Interviewer: The target is hydrogenase maturation factor HybG: MCIAWPMRLLEILPDHYGVAELDGVRRRVGLRLLSEVKVGDYVLVHAGYAIEKIDSAEAVTQLEILAELKAGVVKRA

The starting nanobody is: QVQLQESGGGLVQPGGSLRLSCAASGDTSGILAMGWYRQAPGHQRELVAVKLRRRPPRYTESVKGRFTISRDNARKMVYLQMNSLKPEDTAVYYCNAAVLIETGGIVILRFYWGQGTQVTVSS

Structure prediction before any mutation:
């Protein structure tokens, strides 16, 4: 199961790349699939690419839900 | 593919109470959380309350102690009990559901929204 994760965009780099962060871990991500992103936006990341821009209020709640799922508080079976 | 329908909004005086309800229908099997957001004229939509399956609810600071979210998982319902209402609570209230979907081998947490219900608090 490959989950796309919300990550916060910290930097915009040349050639449609950026630096995004989750839980203190920074990753380079491709931004080629998105239009009009800015530092501070949240993006869904899969396979090294941002695939969708997320409203920041939604992203916080999404991260809470995904953290609960990962910790096993929400039964997976 | 989840549809949400809010009800219970209306006009109320300061200090009054309202109970909002939201019913989820369609493909509800993947719902992980339900909640309420609100949007006042000239403001961004903001979280009011969210209930995950097992964790305590989380509330925006301005409603703590006055609003209570509850969830009926069997009926796929979420409720917002609003007490001690103030004029600044005036807004359109939107129900939301967070649903885990799989598409093209990718799992995405998707938010679904209702059409909103107006809450007006005025003298």
């Amino acid at each position: 199961m490959c989950i796309a994760w919300p990550m916060r965009l910290l930097e915009i780099l040349p050639d449609h790349y950026g630096v995004a962060e989750l839980d203190g871990v920074r990753r380079r991500v491709g931004l080629r699939l998105l239009s009009e992103v800015k530092v501070g936006d949240y993006v869904l990341v899969h396979a090294g690419y941002a695939i969708e821009k997320i409203d920041s209020a939604e992203a916080v709640t999404q991260l809470e839900i995904l953290a609960e799922l990962k910790a096993g508080v929400v039964k997976r079976a | 593919q989840v549809q949400l329908q809010e009800s219970g909004g209306g006009l109320v005086q300061p200090g009054g109470s309202l109970r909002l309800s939201c019913a989820a229908s369609g493909d509800t099997s993947g719902i992980l959380a339900m909640g309420w957001y609100r949007q006042a004229p000239g403001h961004q939509r903001e979280l009011v309350a969210v209930k995950l399956r097992r964790r305590p609810p989380r509330y925006t600071e301005s409603v703590k102690g006055r609003f209570t979210i509850s969830r009926d998982n069997a009926r796929k319902m979420v409720y917002l009990q609003m007490n001690s209402l103030k004029p600044e609570d005036t807004a359109v209230y939107y129900c939301n559901a967070a649903v885990l979907i799989e598409t093209g081998g990718i799992v995405i947490l998707r938010f679904y929204w209702g059409q909103g219900t107006q809450v007006t608090v005025s003298s």

Designer: Every structure and outcome here comes from computational prediction, not from measurement.

Interviewer: What does R110L do to the nanobody?

Designer: It is predicted to bind far worse. Arg110, in CDR3, forms a salt bridge with the target's Glu52. Leucine has no charge to offer that carboxylate, which probably explains why the variant has no reliable placement on HybG. Arginine stays.

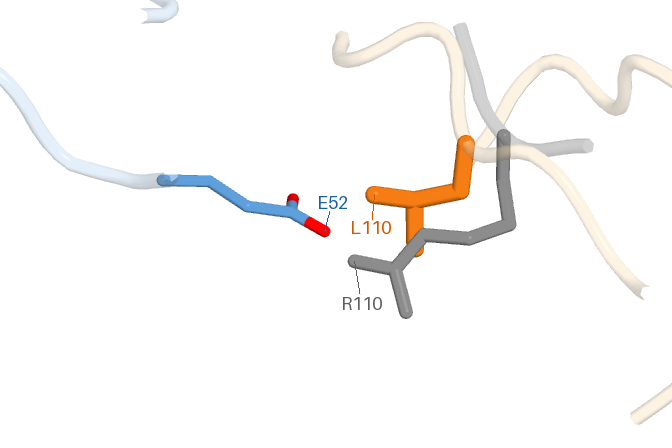
R110L is shown near target Glu52, with the old side chain in gray, the new one in orange and the target in blue. Each close-up shows one of several predicted models, with close polar atoms joined by dashes; the description keeps to bonds found in a majority of the models.

Interviewer: And F111L, next door?

Designer: This variant is predicted to bind better and becomes the running best. Like phenylalanine, leucine rests against Glu58, Thr61 and Gln62 on the target's helix, but the nanobody shifts. Its Tyr37 now packs against target Thr61, its Ala98 meets Ile65, and its Arg58 forms a salt bridge with Glu68. Its Ala33 and Leu52 leave Ile65, and its Arg55 loses a backbone hydrogen bond to Glu68. The smaller side chain may let the whole face settle differently.

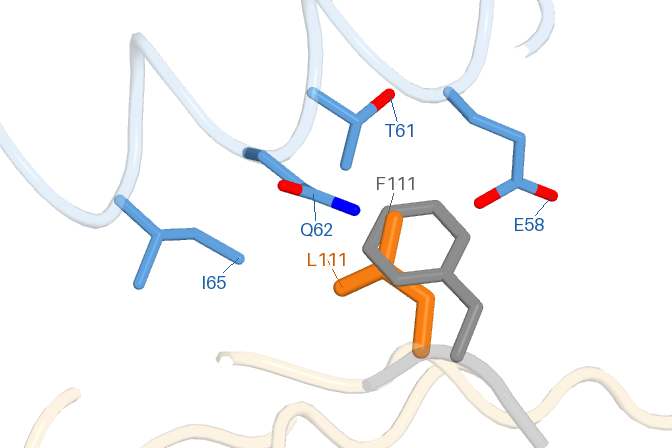
F111L is shown with target Glu58, Thr61, Gln62 and Ile65.

Interviewer: How does R110N compare with that running best?

Designer: It is predicted to destabilize the complex greatly, leaving no trustworthy binding mode. Asparagine is polar, but short and neutral. Taken with R110L, this suggests that target Glu52 calls for arginine's charge and reach.

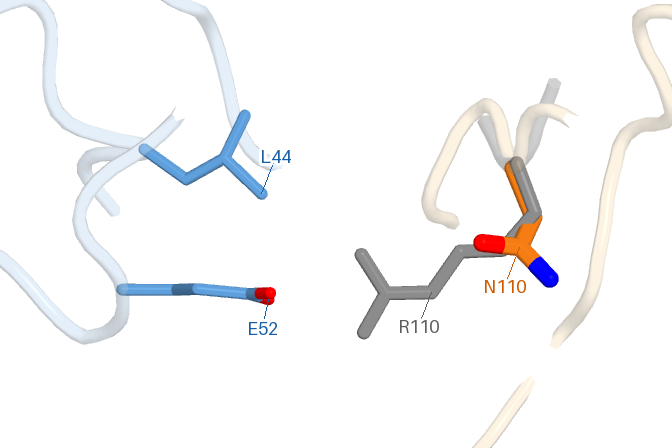
R110N appears beside target Leu44 and Glu52.

Interviewer: What about V107S/L111G?

Designer: Predicted binding is about the same, so neither substitution is kept. In CDR3, Ser107 retains valine's contacts with target Met1 and Ile3, plus the backbone hydrogen bonds to Cys2 and Ala4, which need no particular side chain. Gly111 only grazes target Glu58 and Gln62.

The nanobody also shifts. Its Tyr37 gains contact with target Ala57 and Glu58, and its Asn96 replaces its Trp113 in hydrogen bonding to Glu58, while its Leu52 and Ala98 lose their packing. Gains may offset losses, but the two substitutions cannot be judged separately.

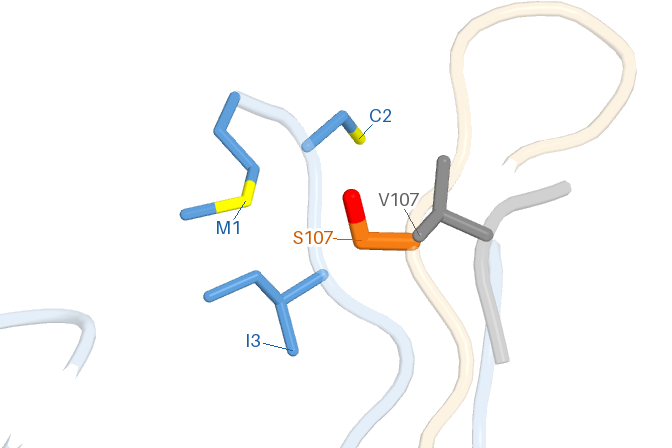
V107S is drawn with target Met1, Cys2 and Ile3.

Interviewer: What happens with L52G, in CDR2?

Designer: The nanobody is predicted to bind much worse. Leu52 lies against target Glu68, whereas the glycine variant has no dependable docking position. Removing the side chain sacrifices that packing and may also make the loop too flexible.

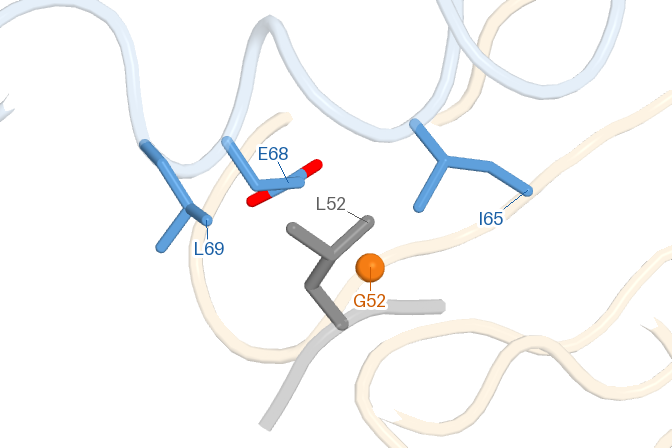
L52G is shown with target Ile65, Glu68 and Leu69.

Interviewer: And the CDR3 pair I106H/L111D?

Designer: Together they are predicted to destabilize the complex severely, and its arrangement becomes uncertain. Ile106 ordinarily sits against His46 and Ile51 on the target's strands, where a polar ring may fit poorly. Aspartate at 111 would bring a negative charge close to target Glu58. Either substitution, or both, could be responsible.

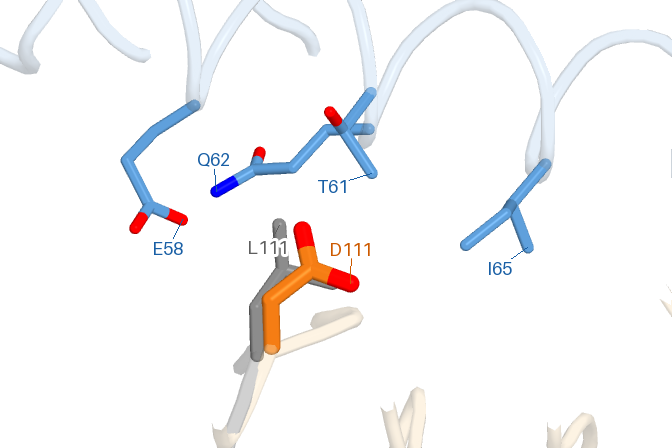
L111D, with the variant overlaid on the earlier design's pose, is shown with target Glu58, Thr61, Gln62 and Ile65.

Interviewer: How does L109D fare?

Designer: It is predicted to bind far worse, with no credible pose. Leu109, in CDR3, nestles against target Gln62, Ile65 and Leu66 and makes a backbone hydrogen bond to Gln62. Burying a carboxylate on this largely hydrophobic patch would probably be costly, since it must shed water without gaining an opposite charge.

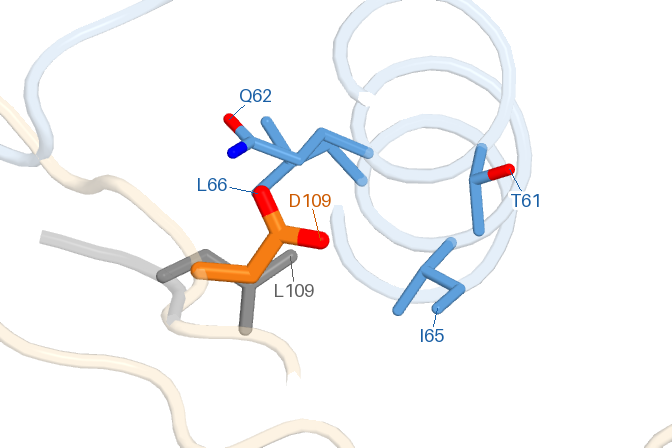
L109D, with the variant overlaid on the earlier design's pose, appears with target Thr61, Gln62, Ile65 and Leu66.

Interviewer: What comes of R55D/N96S?

Designer: That variant is predicted to bind worse and is dropped. Arg55, in CDR2, has a salt bridge with target Glu68, and aspartate puts a like charge there instead. In CDR3, Asn96 only brushes target Ile65, and serine makes no lasting contact. The nanobody's Ala33 regains Ile65. Charge repulsion seems the likelier cause, though this variant does not isolate it.

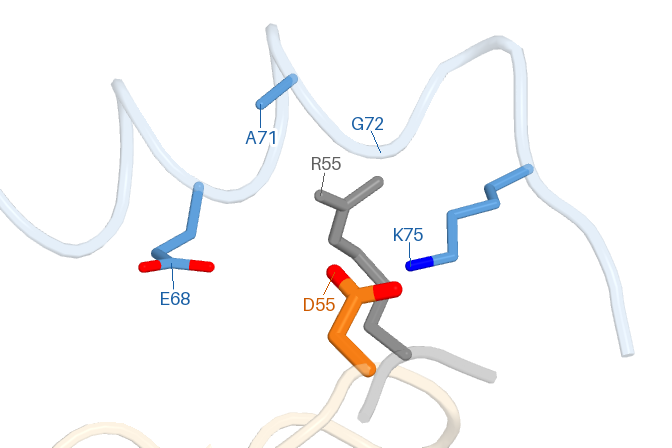
R55D is drawn with target Glu68, Ala71, Gly72 and Lys75.

Interviewer: And G105N?

Designer: Predicted binding is essentially unchanged. Gly105, in CDR3, lightly touches target Met1, Cys2 and His46. Asparagine makes a backbone-to-backbone hydrogen bond with Cys2, and the nanobody's Arg58 gains packing against target Glu68. These added contacts bring no clear benefit, so glycine stays.

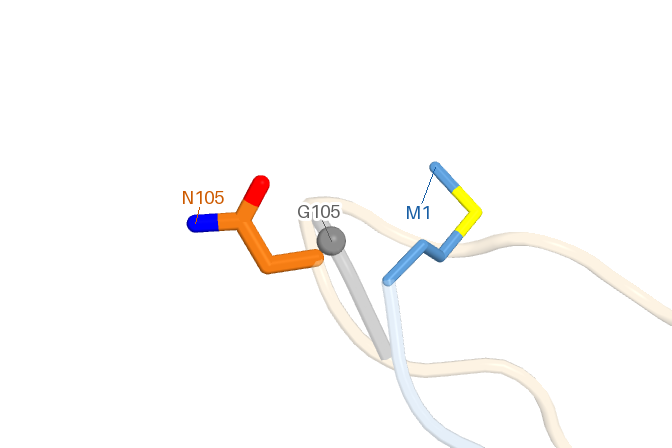
G105N appears beside target Met1.

Interviewer: What is the effect of I106Y/L109V?

Designer: Much worse binding is predicted, and the nanobody can no longer be placed reliably, so both substitutions are dropped. Tyrosine may be too bulky for the spot where Ile106 meets target His46 and Ile51. Valine is nonpolar but shorter than leucine, and may not span target Gln62, Ile65 and Leu66 as Leu109 does. Because they change together, neither can be singled out.

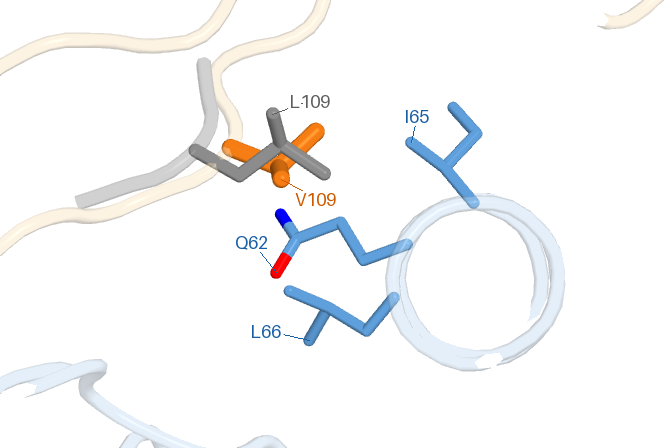
L109V is shown with target Gln62, Ile65 and Leu66.

Interviewer: What does V107L do?

Designer: It is predicted to stabilize the complex and joins F111L in the running best. Leucine keeps the contacts with target Met1 and Ile3 and the backbone pairing with Cys2 and Ala4, while the nanobody's Leu100 now reaches Ile3. A longer nonpolar side chain may help CDR3 close around the target's hydrophobic N-terminus.

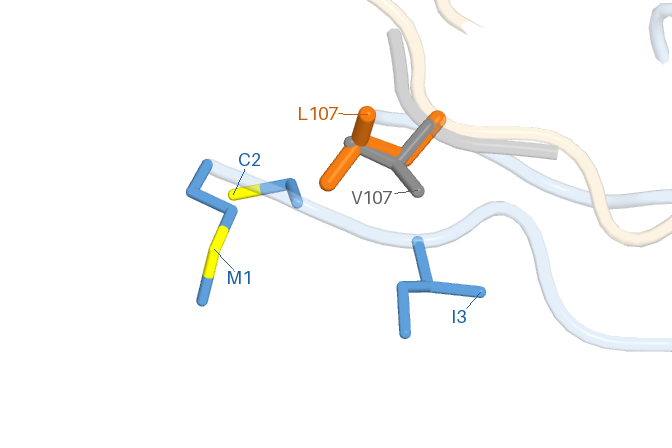
V107L is drawn with target Met1, Cys2 and Ile3.

Interviewer: Back in CDR2, what about L52V?

Designer: The variant is predicted to bind better, and valine is carried forward. In the running best, Leu52 touches target Glu68 and Leu69, and valine keeps both contacts. Nearby, the nanobody's Arg55 gains a hydrogen bond to the backbone of Glu68 and settles against target Glu68 and Ala71. A compact side chain may let the loop approach the helix while preserving the packing that glycine cannot supply.

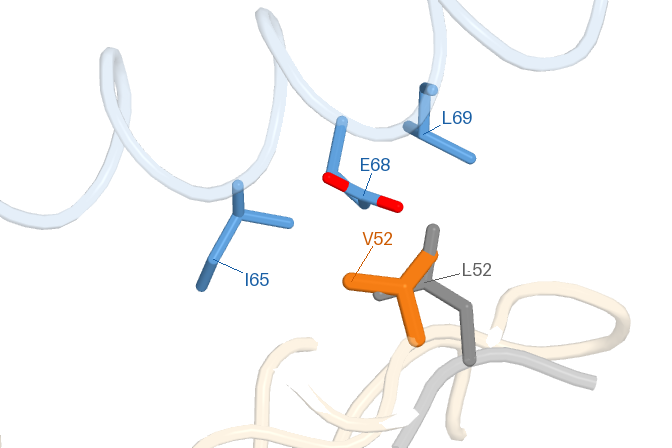
L52V appears with target Ile65, Glu68 and Leu69.

Interviewer: And P57I, in the same loop?

Designer: This substitution is predicted to stabilize the complex, so it enters the running best. Neither proline nor isoleucine is in sustained contact with HybG. Elsewhere, the framework's Trp113 gains a hydrogen bond to target Glu58, and the nanobody's Arg58 loses its packing against Glu68. Replacing proline may free the loop's backbone, but the contacts do not clearly explain the gain.

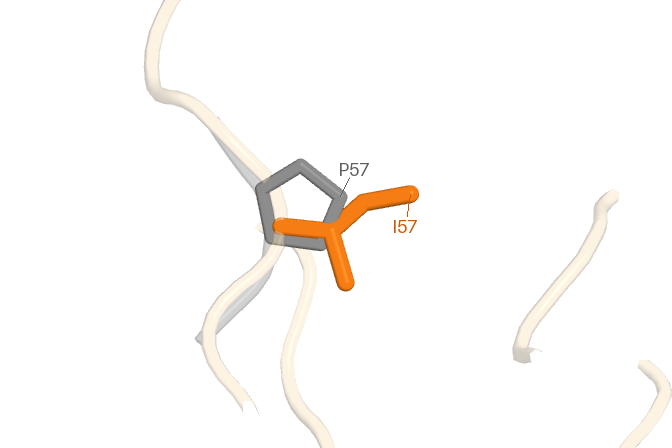
P57I is shown with no target residue near enough to draw.

Interviewer: How does I31V/V99A turn out?

Designer: Better binding is predicted, and both substitutions are kept. Position 31 is in CDR1 and position 99 in CDR3, and neither consistently touches the target before or after. The nanobody's Ala33 returns to target Ile65 and its Arg58 to packing against Glu68, although its Arg55 comes near the like charge of target Lys75. Smaller side chains may adjust how the loops sit, but the benefit belongs to the pair.

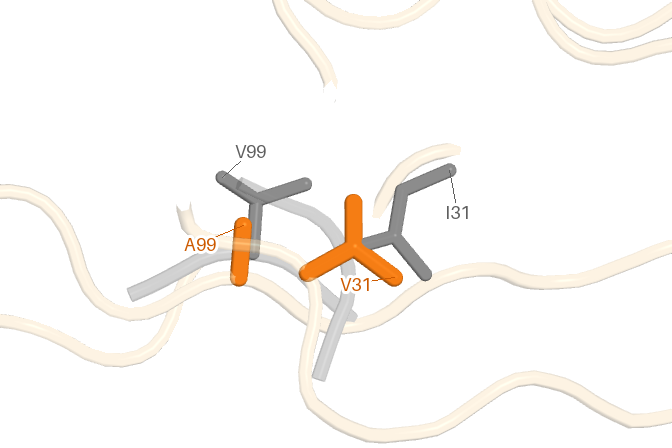
I31V/V99A is shown with no target residue close enough to appear.

Interviewer: What happens with L111H?

Designer: It is predicted to destabilize the complex sharply, so leucine stays. Leu111 fits against target Glu58, Thr61 and Gln62, while histidine leaves the binding geometry in doubt. Size alone is an unlikely cause, since the starting phenylalanine is accommodated. A polar ring may be hard to bury here without suitable hydrogen bond partners.

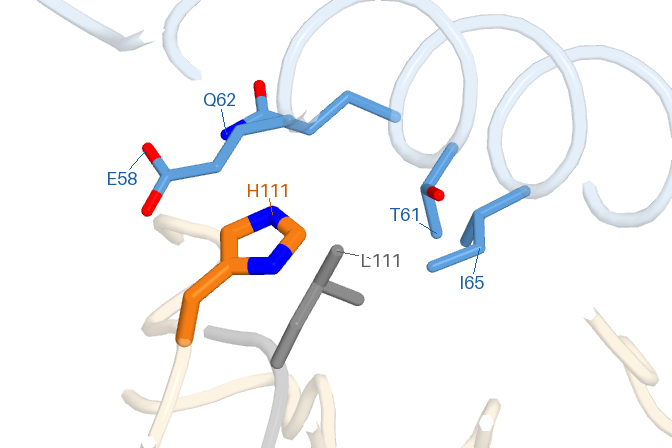
L111H is drawn with target Glu58, Thr61, Gln62 and Ile65.

Interviewer: And R55Y?

Designer: This variant is predicted to bind worse and is set aside. Arg55 lies along target Glu68, Ala71 and Gly72, with a salt bridge to Glu68. Tyrosine hydrogen bonds to the backbone of Glu68 and rests against that residue and target Leu69. It removes the like charge near Lys75, but apparently that does not make up for the lost salt bridge.

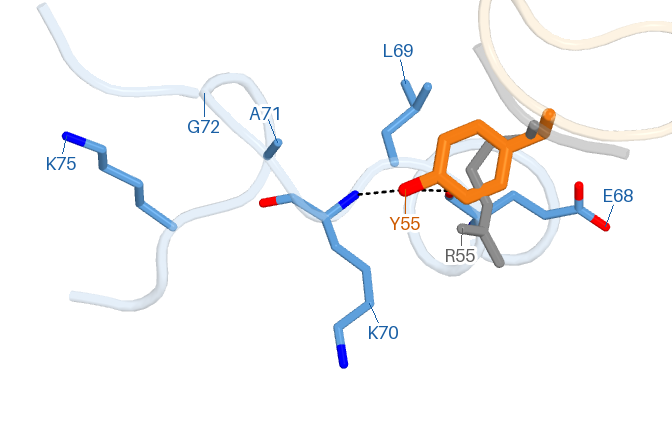
R55Y appears with target Glu68, Leu69, Lys70, Ala71, Gly72 and Lys75.

Interviewer: Which design is best overall?

Designer: The one carrying I31V/L52V/P57I/V99A/V107L/F111L. It is predicted to bind far better than the starting nanobody, and its interface is modelled with confidence.

Its sequence is: QVQLQESGGGLVQPGGSLRLSCAASGDTSGVLAMGWYRQAPGHQRELVAVKVRRRPIRYTESVKGRFTISRDNARKMVYLQMNSLKPEDTAVYYCNAAALIETGGILILRLYWGQGTQVTVSS

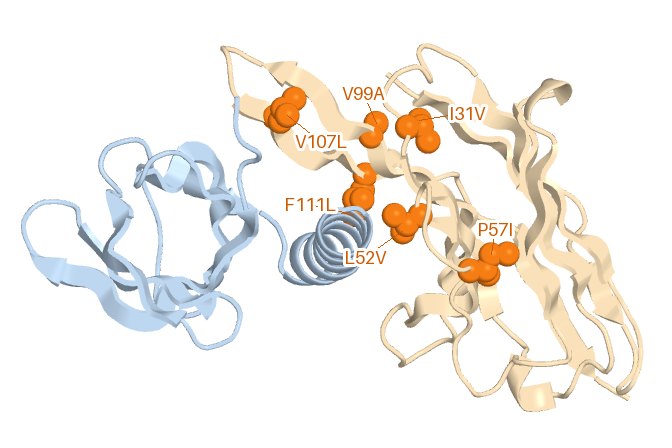
The whole final complex is shown with the target in pale blue, the nanobody in pale orange and the side chains that differ from the start as orange spheres.

Interviewer: So what does HybG want from a binder?

Designer: The predictions favor a CDR3 that pairs its backbone with the target's N-terminus and presents aliphatic side chains. That means Leu107 against target Met1 and Ile3, Leu109 against Gln62, Ile65 and Leu66, and Leu111 against Glu58, Thr61 and Gln62. Ile106 covers target His46 and Ile51, though its importance is never isolated. In CDR2, they favor a compact valine at 52. They also favor arginines facing the target's glutamates, with Arg110 at Glu52 and Arg55 at Glu68. Loop positions outside the interface can help too, probably indirectly.

They disfavor giving up either of those arginines, stripping the side chain from 52, putting an acid at 109 or placing a polar ring at 111.